The target is a nuclear transport factor 2 family protein from Nocardia: MGAENYKQLMQTVFAELAQGRPARLFEIMADDCRWTVIGTTPWSGHHAGRQAIDDFVEMVDRRFTGRITSTADRFIAEGEYVVVQFHGHATTTEGRPYNNTYCWVCRLIDGKLRQITEYADTQLAMTTLFSS

The starting antibody Fv, numbered sequentially along each chain: VH: DVQLQESGPSLVKPSQTLSLTCSVTGDSIILPYLSWIRKFPGNRLEYMGFVKDNGYTYYNPSLKSRISITRDTSKNQYYLDLNSVTTEDTATYYCANYPFVYWGQGTLVTVSA VL: DIVLTQSPATLSVTPGNSVSLSCRASQSIYSLLHWYQQKSHESPRLLIKYASRLESGIPSRFSGSGSGTDFTLSINSVETEDFGMYFCQQDYKVPVTFGGGTKLEIK

All structures and binding outcomes here are computed predictions, not measurements.

The first variant is VL Y30F, in CDR-L1, where the tyrosine rests against target loop residues T41 and P42. Binding probably improves. Phenylalanine keeps the same contacts, suggesting that this patch needs the ring but not the hydroxyl. Elsewhere, VH D53 gains a hydrogen bond to the backbone of target G66. This variant becomes the current lead.

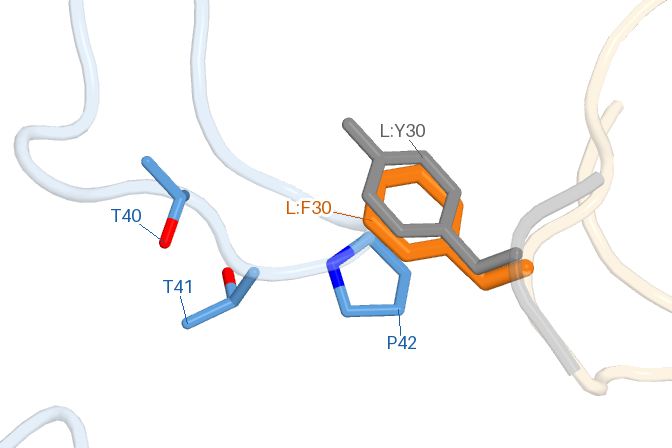
VL Y30F beside target T40, T41 and P42, with the old side chain gray, the new one orange and the target's residues blue. Dashes in these pictures mark polar contacts in a single prediction; the text counts only contacts that most of the models share.

VH P32Y/D53N changes a CDR-H1 proline that grazes target T65 and the CDR-H2 aspartate bonded to target G66. Compared with the current lead, it produces looser predicted binding. VH Y32 lies against T65, but VH N53 has no steady contact, and VH K52 and Y58 lose interactions with target D61. Either substitution could be responsible.

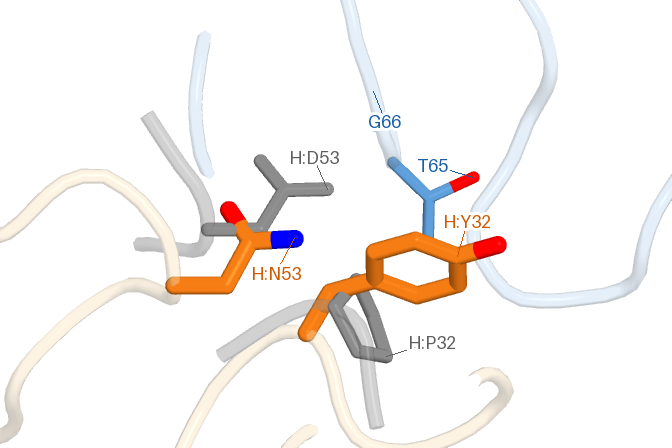
VH P32Y/D53N with target T65 and G66.

VL Y50E replaces a CDR-L2 ring lying along target F130, S131 and S132. The binder is predicted to hold on far more loosely than the current lead. Glutamate only brushes this terminal stretch, and a flexible, charged side chain is probably a poor substitute for a broad aromatic face beside F130.

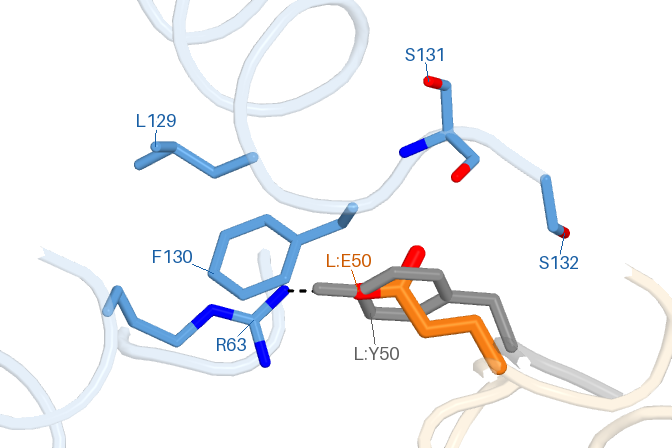
VL Y50E with target R63 and L129 to S132.

VH Y33R/VL S31N alters a CDR-H1 tyrosine that touches target T93 and hydrogen-bonds to the backbone of target R62, plus a CDR-L1 serine with no steady contact. Binding probably deteriorates. VH R33 forms salt bridges with target E58 and D61, and VL N31 bonds to the backbone of target F130. However, VH Y58 loses its hydrogen bond to D61, and VH F50 and D53 also lose contacts, which may outweigh the gains.

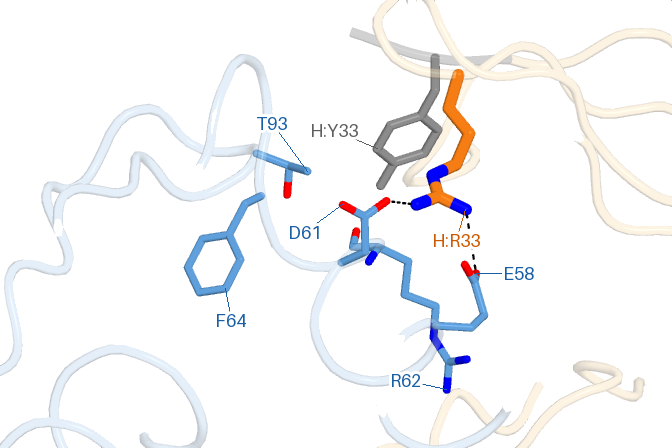
VH Y33R with target E58, D61, R62, F64 and T93.

VH Y58R, in CDR-H2, replaces a tyrosine that lies against target E58 and D61 and hydrogen-bonds to the latter. It produces weaker predicted binding than the current lead. The arginine touches E58 but forms no salt bridge, so in this setting it appears to give up the D61 bond for nothing.

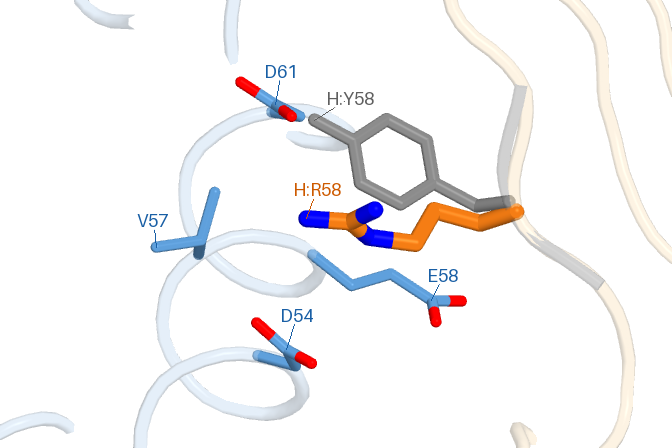
VH Y58R with target D54, V57, E58 and D61.

VH F100W/VL D91M changes a CDR-H3 residue with no steady contact and a CDR-L3 aspartate that forms salt bridges with target R62 and R63. The modelled hold is far looser than the current lead's. VH W100 makes no steady contact either, while VL M91 touches R62 but cannot balance its charge. Losing the salt bridges is a likely cause, though the tryptophan may contribute.

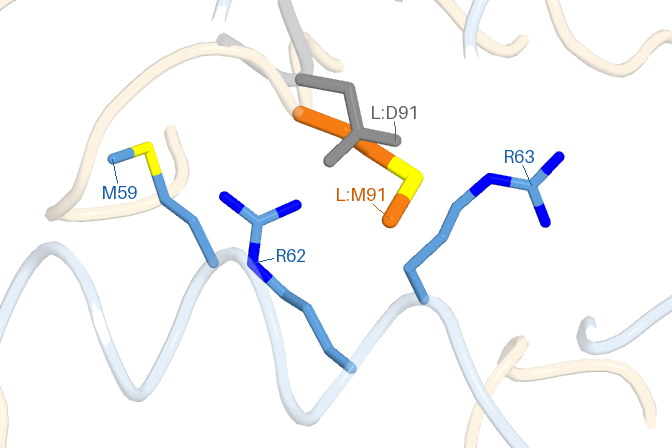
VL D91M with target M59, R62 and R63.

VH P32Y now appears alone, replacing the proline at the edge of target T65. Binding probably weakens. The tyrosine again meets T65, but VH F50, K52 and D53 lose contacts with target R62, D61 and G66, respectively. In this background, the new ring may unsettle neighboring CDR-H2.

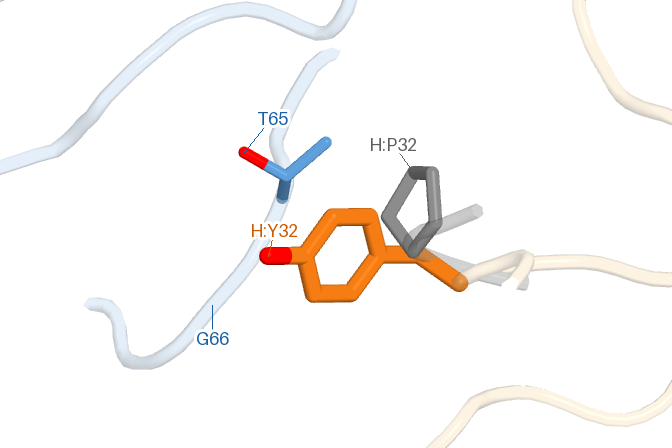
VH P32Y with target T65 and G66.

VL R53L/V96A replaces a CDR-L2 arginine that pairs with target E94, touches target S132 and sits near the like charge of target R96, along with a CDR-L3 valine touching target R62. It produces much looser predicted binding than the current lead. VL L53 keeps only the S132 contact, and VL A96 has no steady partner. Any relief of repulsion seems too small to offset the lost salt bridge and packing.

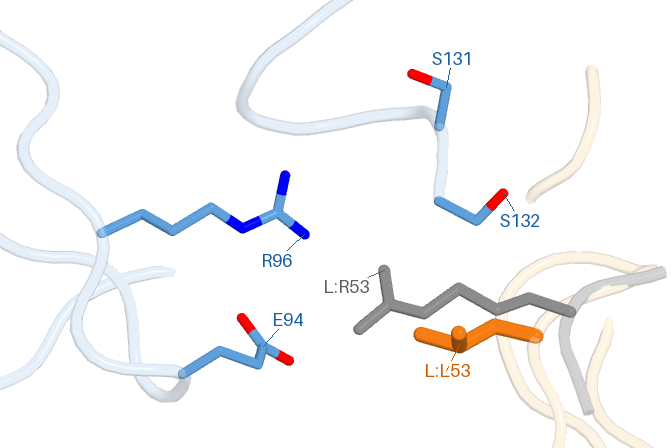
VL R53L with target E94, R96, S131 and S132.

VH Y33R/Y58R replaces both tyrosines, the first contacting target R62 and T93, the second target E58 and D61. The binder is expected to hold on more tightly than the current lead. VH R33 forms salt bridges with E58 and D61, while VH R58 now reaches target D55 for a salt bridge and the backbone of target D54 for a hydrogen bond.

Each substitution appeared earlier in a losing variant, so they may depend on one another: with VH R33 covering D61, VH R58 could be free to engage acids further along the helix. The pair is carried forward, alongside VL Y30F.

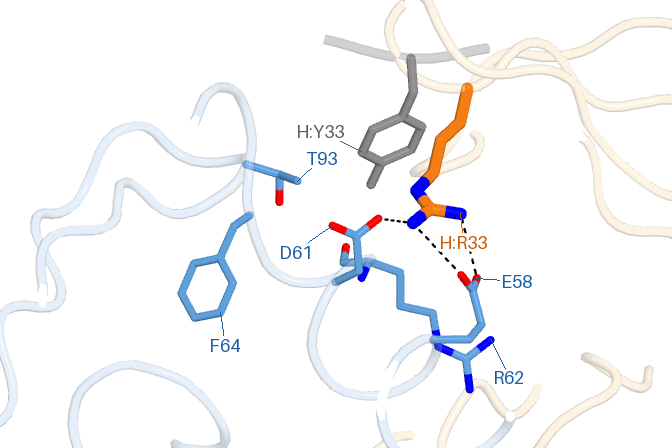
VH Y33R with target E58, D61, R62, F64 and T93.

VL S52Y/V94H changes a CDR-L2 serine hydrogen-bonded to target S132 and a CDR-L3 valine resting on target E58. Binding probably deteriorates. Both new rings make only glancing contact, and the serine's hydrogen bond disappears. One or both sites may suit a compact side chain better.

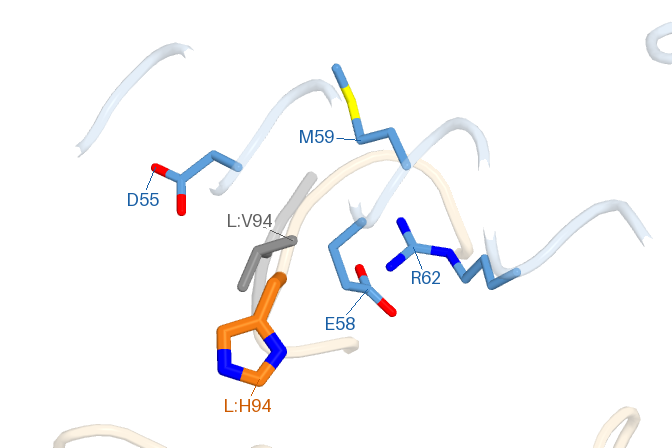
VL V94H with target D55, E58, M59 and R62.

VL F30Q/V94I replaces the ring against target T41 and P42 and the same valine beside target E58. It produces far weaker predicted binding than the current lead. VL I94 touches both E58 and target D55, but VL Q30 retains only P42, and VL Y92 loses interactions with target P42 and M59. Removing the ring is a plausible cause, although the substitutions are not separated.

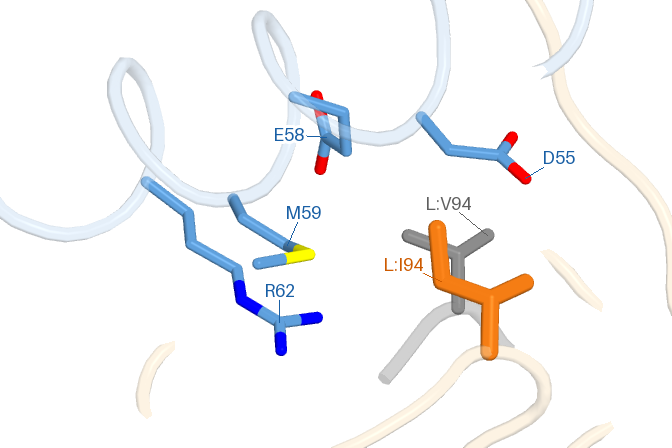
VL V94I with target D55, E58, M59 and R62.

VH P32Y returns in the double-arginine background, where the proline has no steady contact. The binder is predicted to hold on about as tightly as the current lead. The tyrosine meets target T65 and G66, while VH R33 trades its salt bridge with target E58 for hydrogen bonds to the backbone of target D61 and F64. Gains and losses may cancel, and the proline stays.

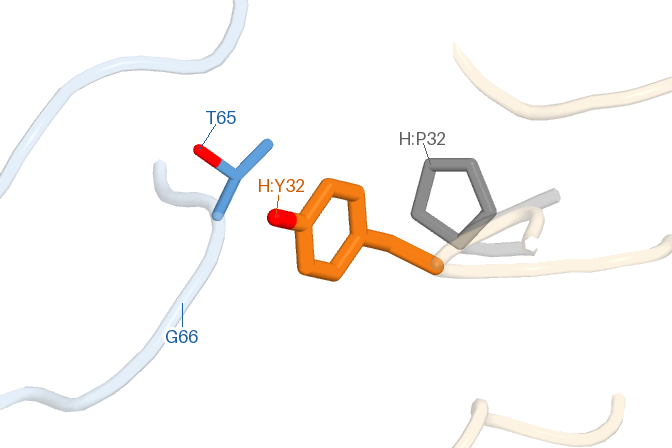
VH P32Y with target T65 and G66.

VH R58H/VL V96Q changes the arginine engaging target D54, D55 and E58, and a valine that now only skims target R62. Binding probably persists about unchanged. VH H58 hydrogen-bonds to D55 and still touches E58, while VL Q96 lies against R62. A hydrogen bond to D55 may suffice, or the glutamine may compensate for the lost salt bridge. The current lead stands.

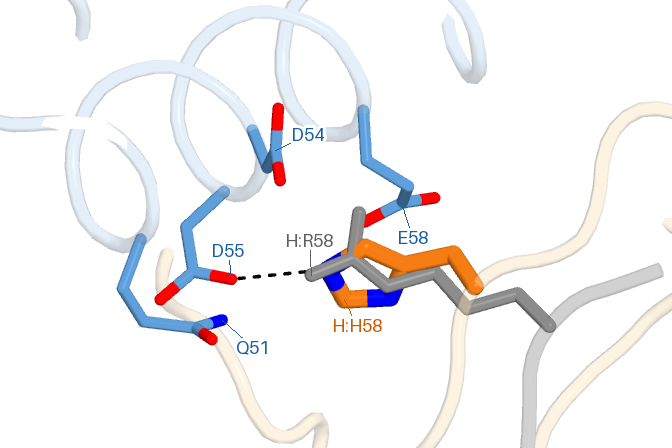
VH R58H with target Q51, D54, D55 and E58.

VL L32Y, in CDR-L1, replaces a leucine nestled against target P42 and F130. It produces much looser predicted binding than the current lead. The tyrosine keeps F130 and hydrogen-bonds to target R63 and the backbone of target L129, but leaves P42. VL F30 also loses target T41, and VH R33 loses its salt bridge with target E58. The larger ring may shift the binder enough to cost more than its new bonds repay.

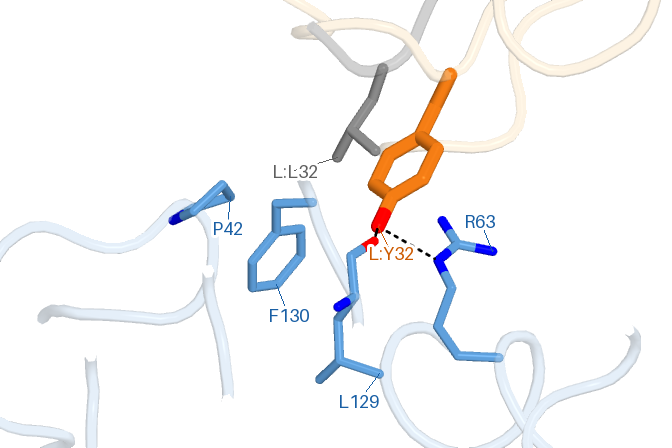
VL L32Y with target P42, R63, L129 and F130.

VL R53Q replaces the arginine that pairs with target E94, lies near target R96 and bonds to the backbone of target S131. The modelled hold is looser than the current lead's. Glutamine keeps the S131 bond, but the E94 salt bridge goes, as do those from VL K49 to E94 and from VL D91 to target R63. Together with the leucine variant, this suggests that positive charge here is worthwhile despite R96.

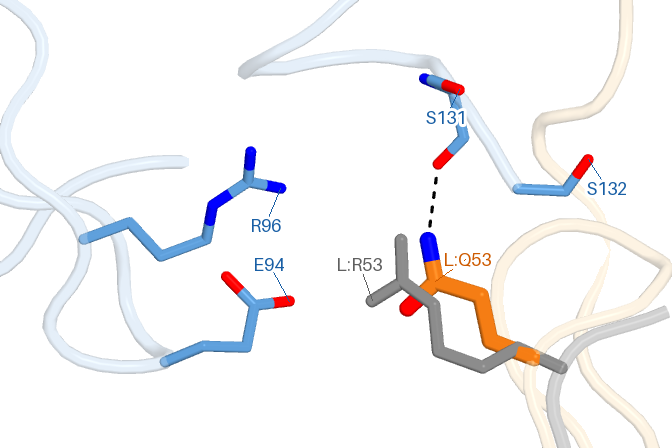
VL R53Q with target E94, R96, S131 and S132.

VL S31N/K93G changes a serine that brushes target F130 and a CDR-L3 lysine whose backbone bonds to target R62. Binding probably improves. VL N31 hydrogen-bonds to target S132 and the F130 backbone, VL G93 keeps the R62 bond, and VL Y50 gains bonds to target R63 and S132. Asparagine may secure the target's tail, while glycine removes a positive charge near R62. Since S31N also appeared in a losing variant, it cannot take the credit alone. Both join the current lead.

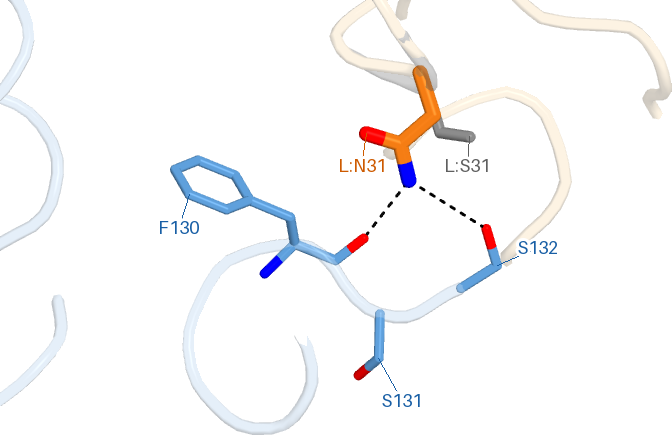
VL S31N with target F130, S131 and S132.

VH R33Y/VL V96L changes the arginine paired with target E58 and D61, and the valine skimming target R62. It produces weaker predicted binding than the current lead. VH Y33 bonds to the backbone of target D61 and F64, and VL L96 meets R62. The salt bridges at position 33 vanish, as does the one from VH R58 to target D55. This fits cooperation between the arginines, though the leucine may also matter.

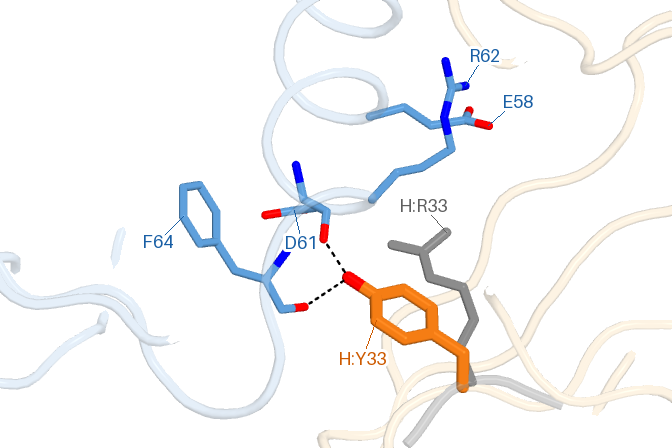
VH R33Y with target E58, D61, R62 and F64.

The best design carries VH Y33R/Y58R and VL Y30F/S31N/K93G. It has a confidently modelled interface and is predicted to bind far better than the start: VH: DVQLQESGPSLVKPSQTLSLTCSVTGDSIILPRLSWIRKFPGNRLEYMGFVKDNGYTRYNPSLKSRISITRDTSKNQYYLDLNSVTTEDTATYYCANYPFVYWGQGTLVTVSA VL: DIVLTQSPATLSVTPGNSVSLSCRASQSIFNLLHWYQQKSHESPRLLIKYASRLESGIPSRFSGSGSGTDFTLSINSVETEDFGMYFCQQDYGVPVTFGGGTKLEIK

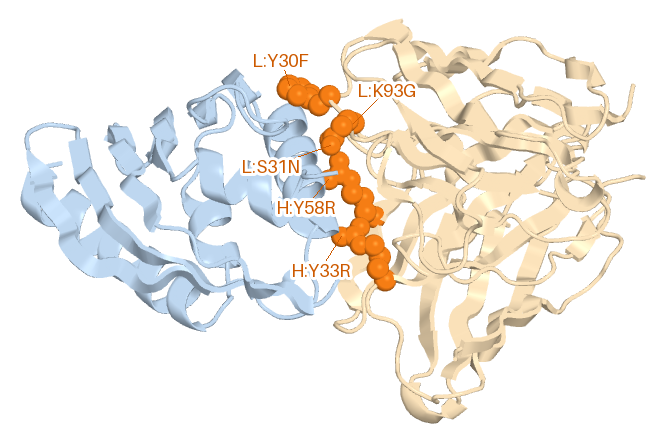
The final complex, with the target pale blue, the binder pale orange and the side chains that differ from the start as orange spheres.

For this target, the predictions favor matching charge along the helix from D54 to R63. Its acids D55, E58 and D61 suit arginines introduced together at VH 33 and 58, supported by VH K52, although histidine at VH 58 is tolerated alongside VL V96Q. Target R63 appears to want the acid at VL D91, and target E94 the basic VL K49 and R53.

Around target T41, P42 and F130, the predictions favor phenylalanine at VL 30, leucine at VL 32 and an aromatic ring at VL 50. Small polar groups, VL N31 and S52, suit the target's tail, with glycine at VL 93 accompanying the asparagine.

The predictions argue against glutamate at VL 50, tyrosine at VL 32, removing the charge at VL 53 or 91, and introducing either VH arginine without the other. Tyrosine at VH 32 is neutral at best. New contacts often come at the expense of existing ones, so each substitution needs judging across the whole interface and in the background that will carry it.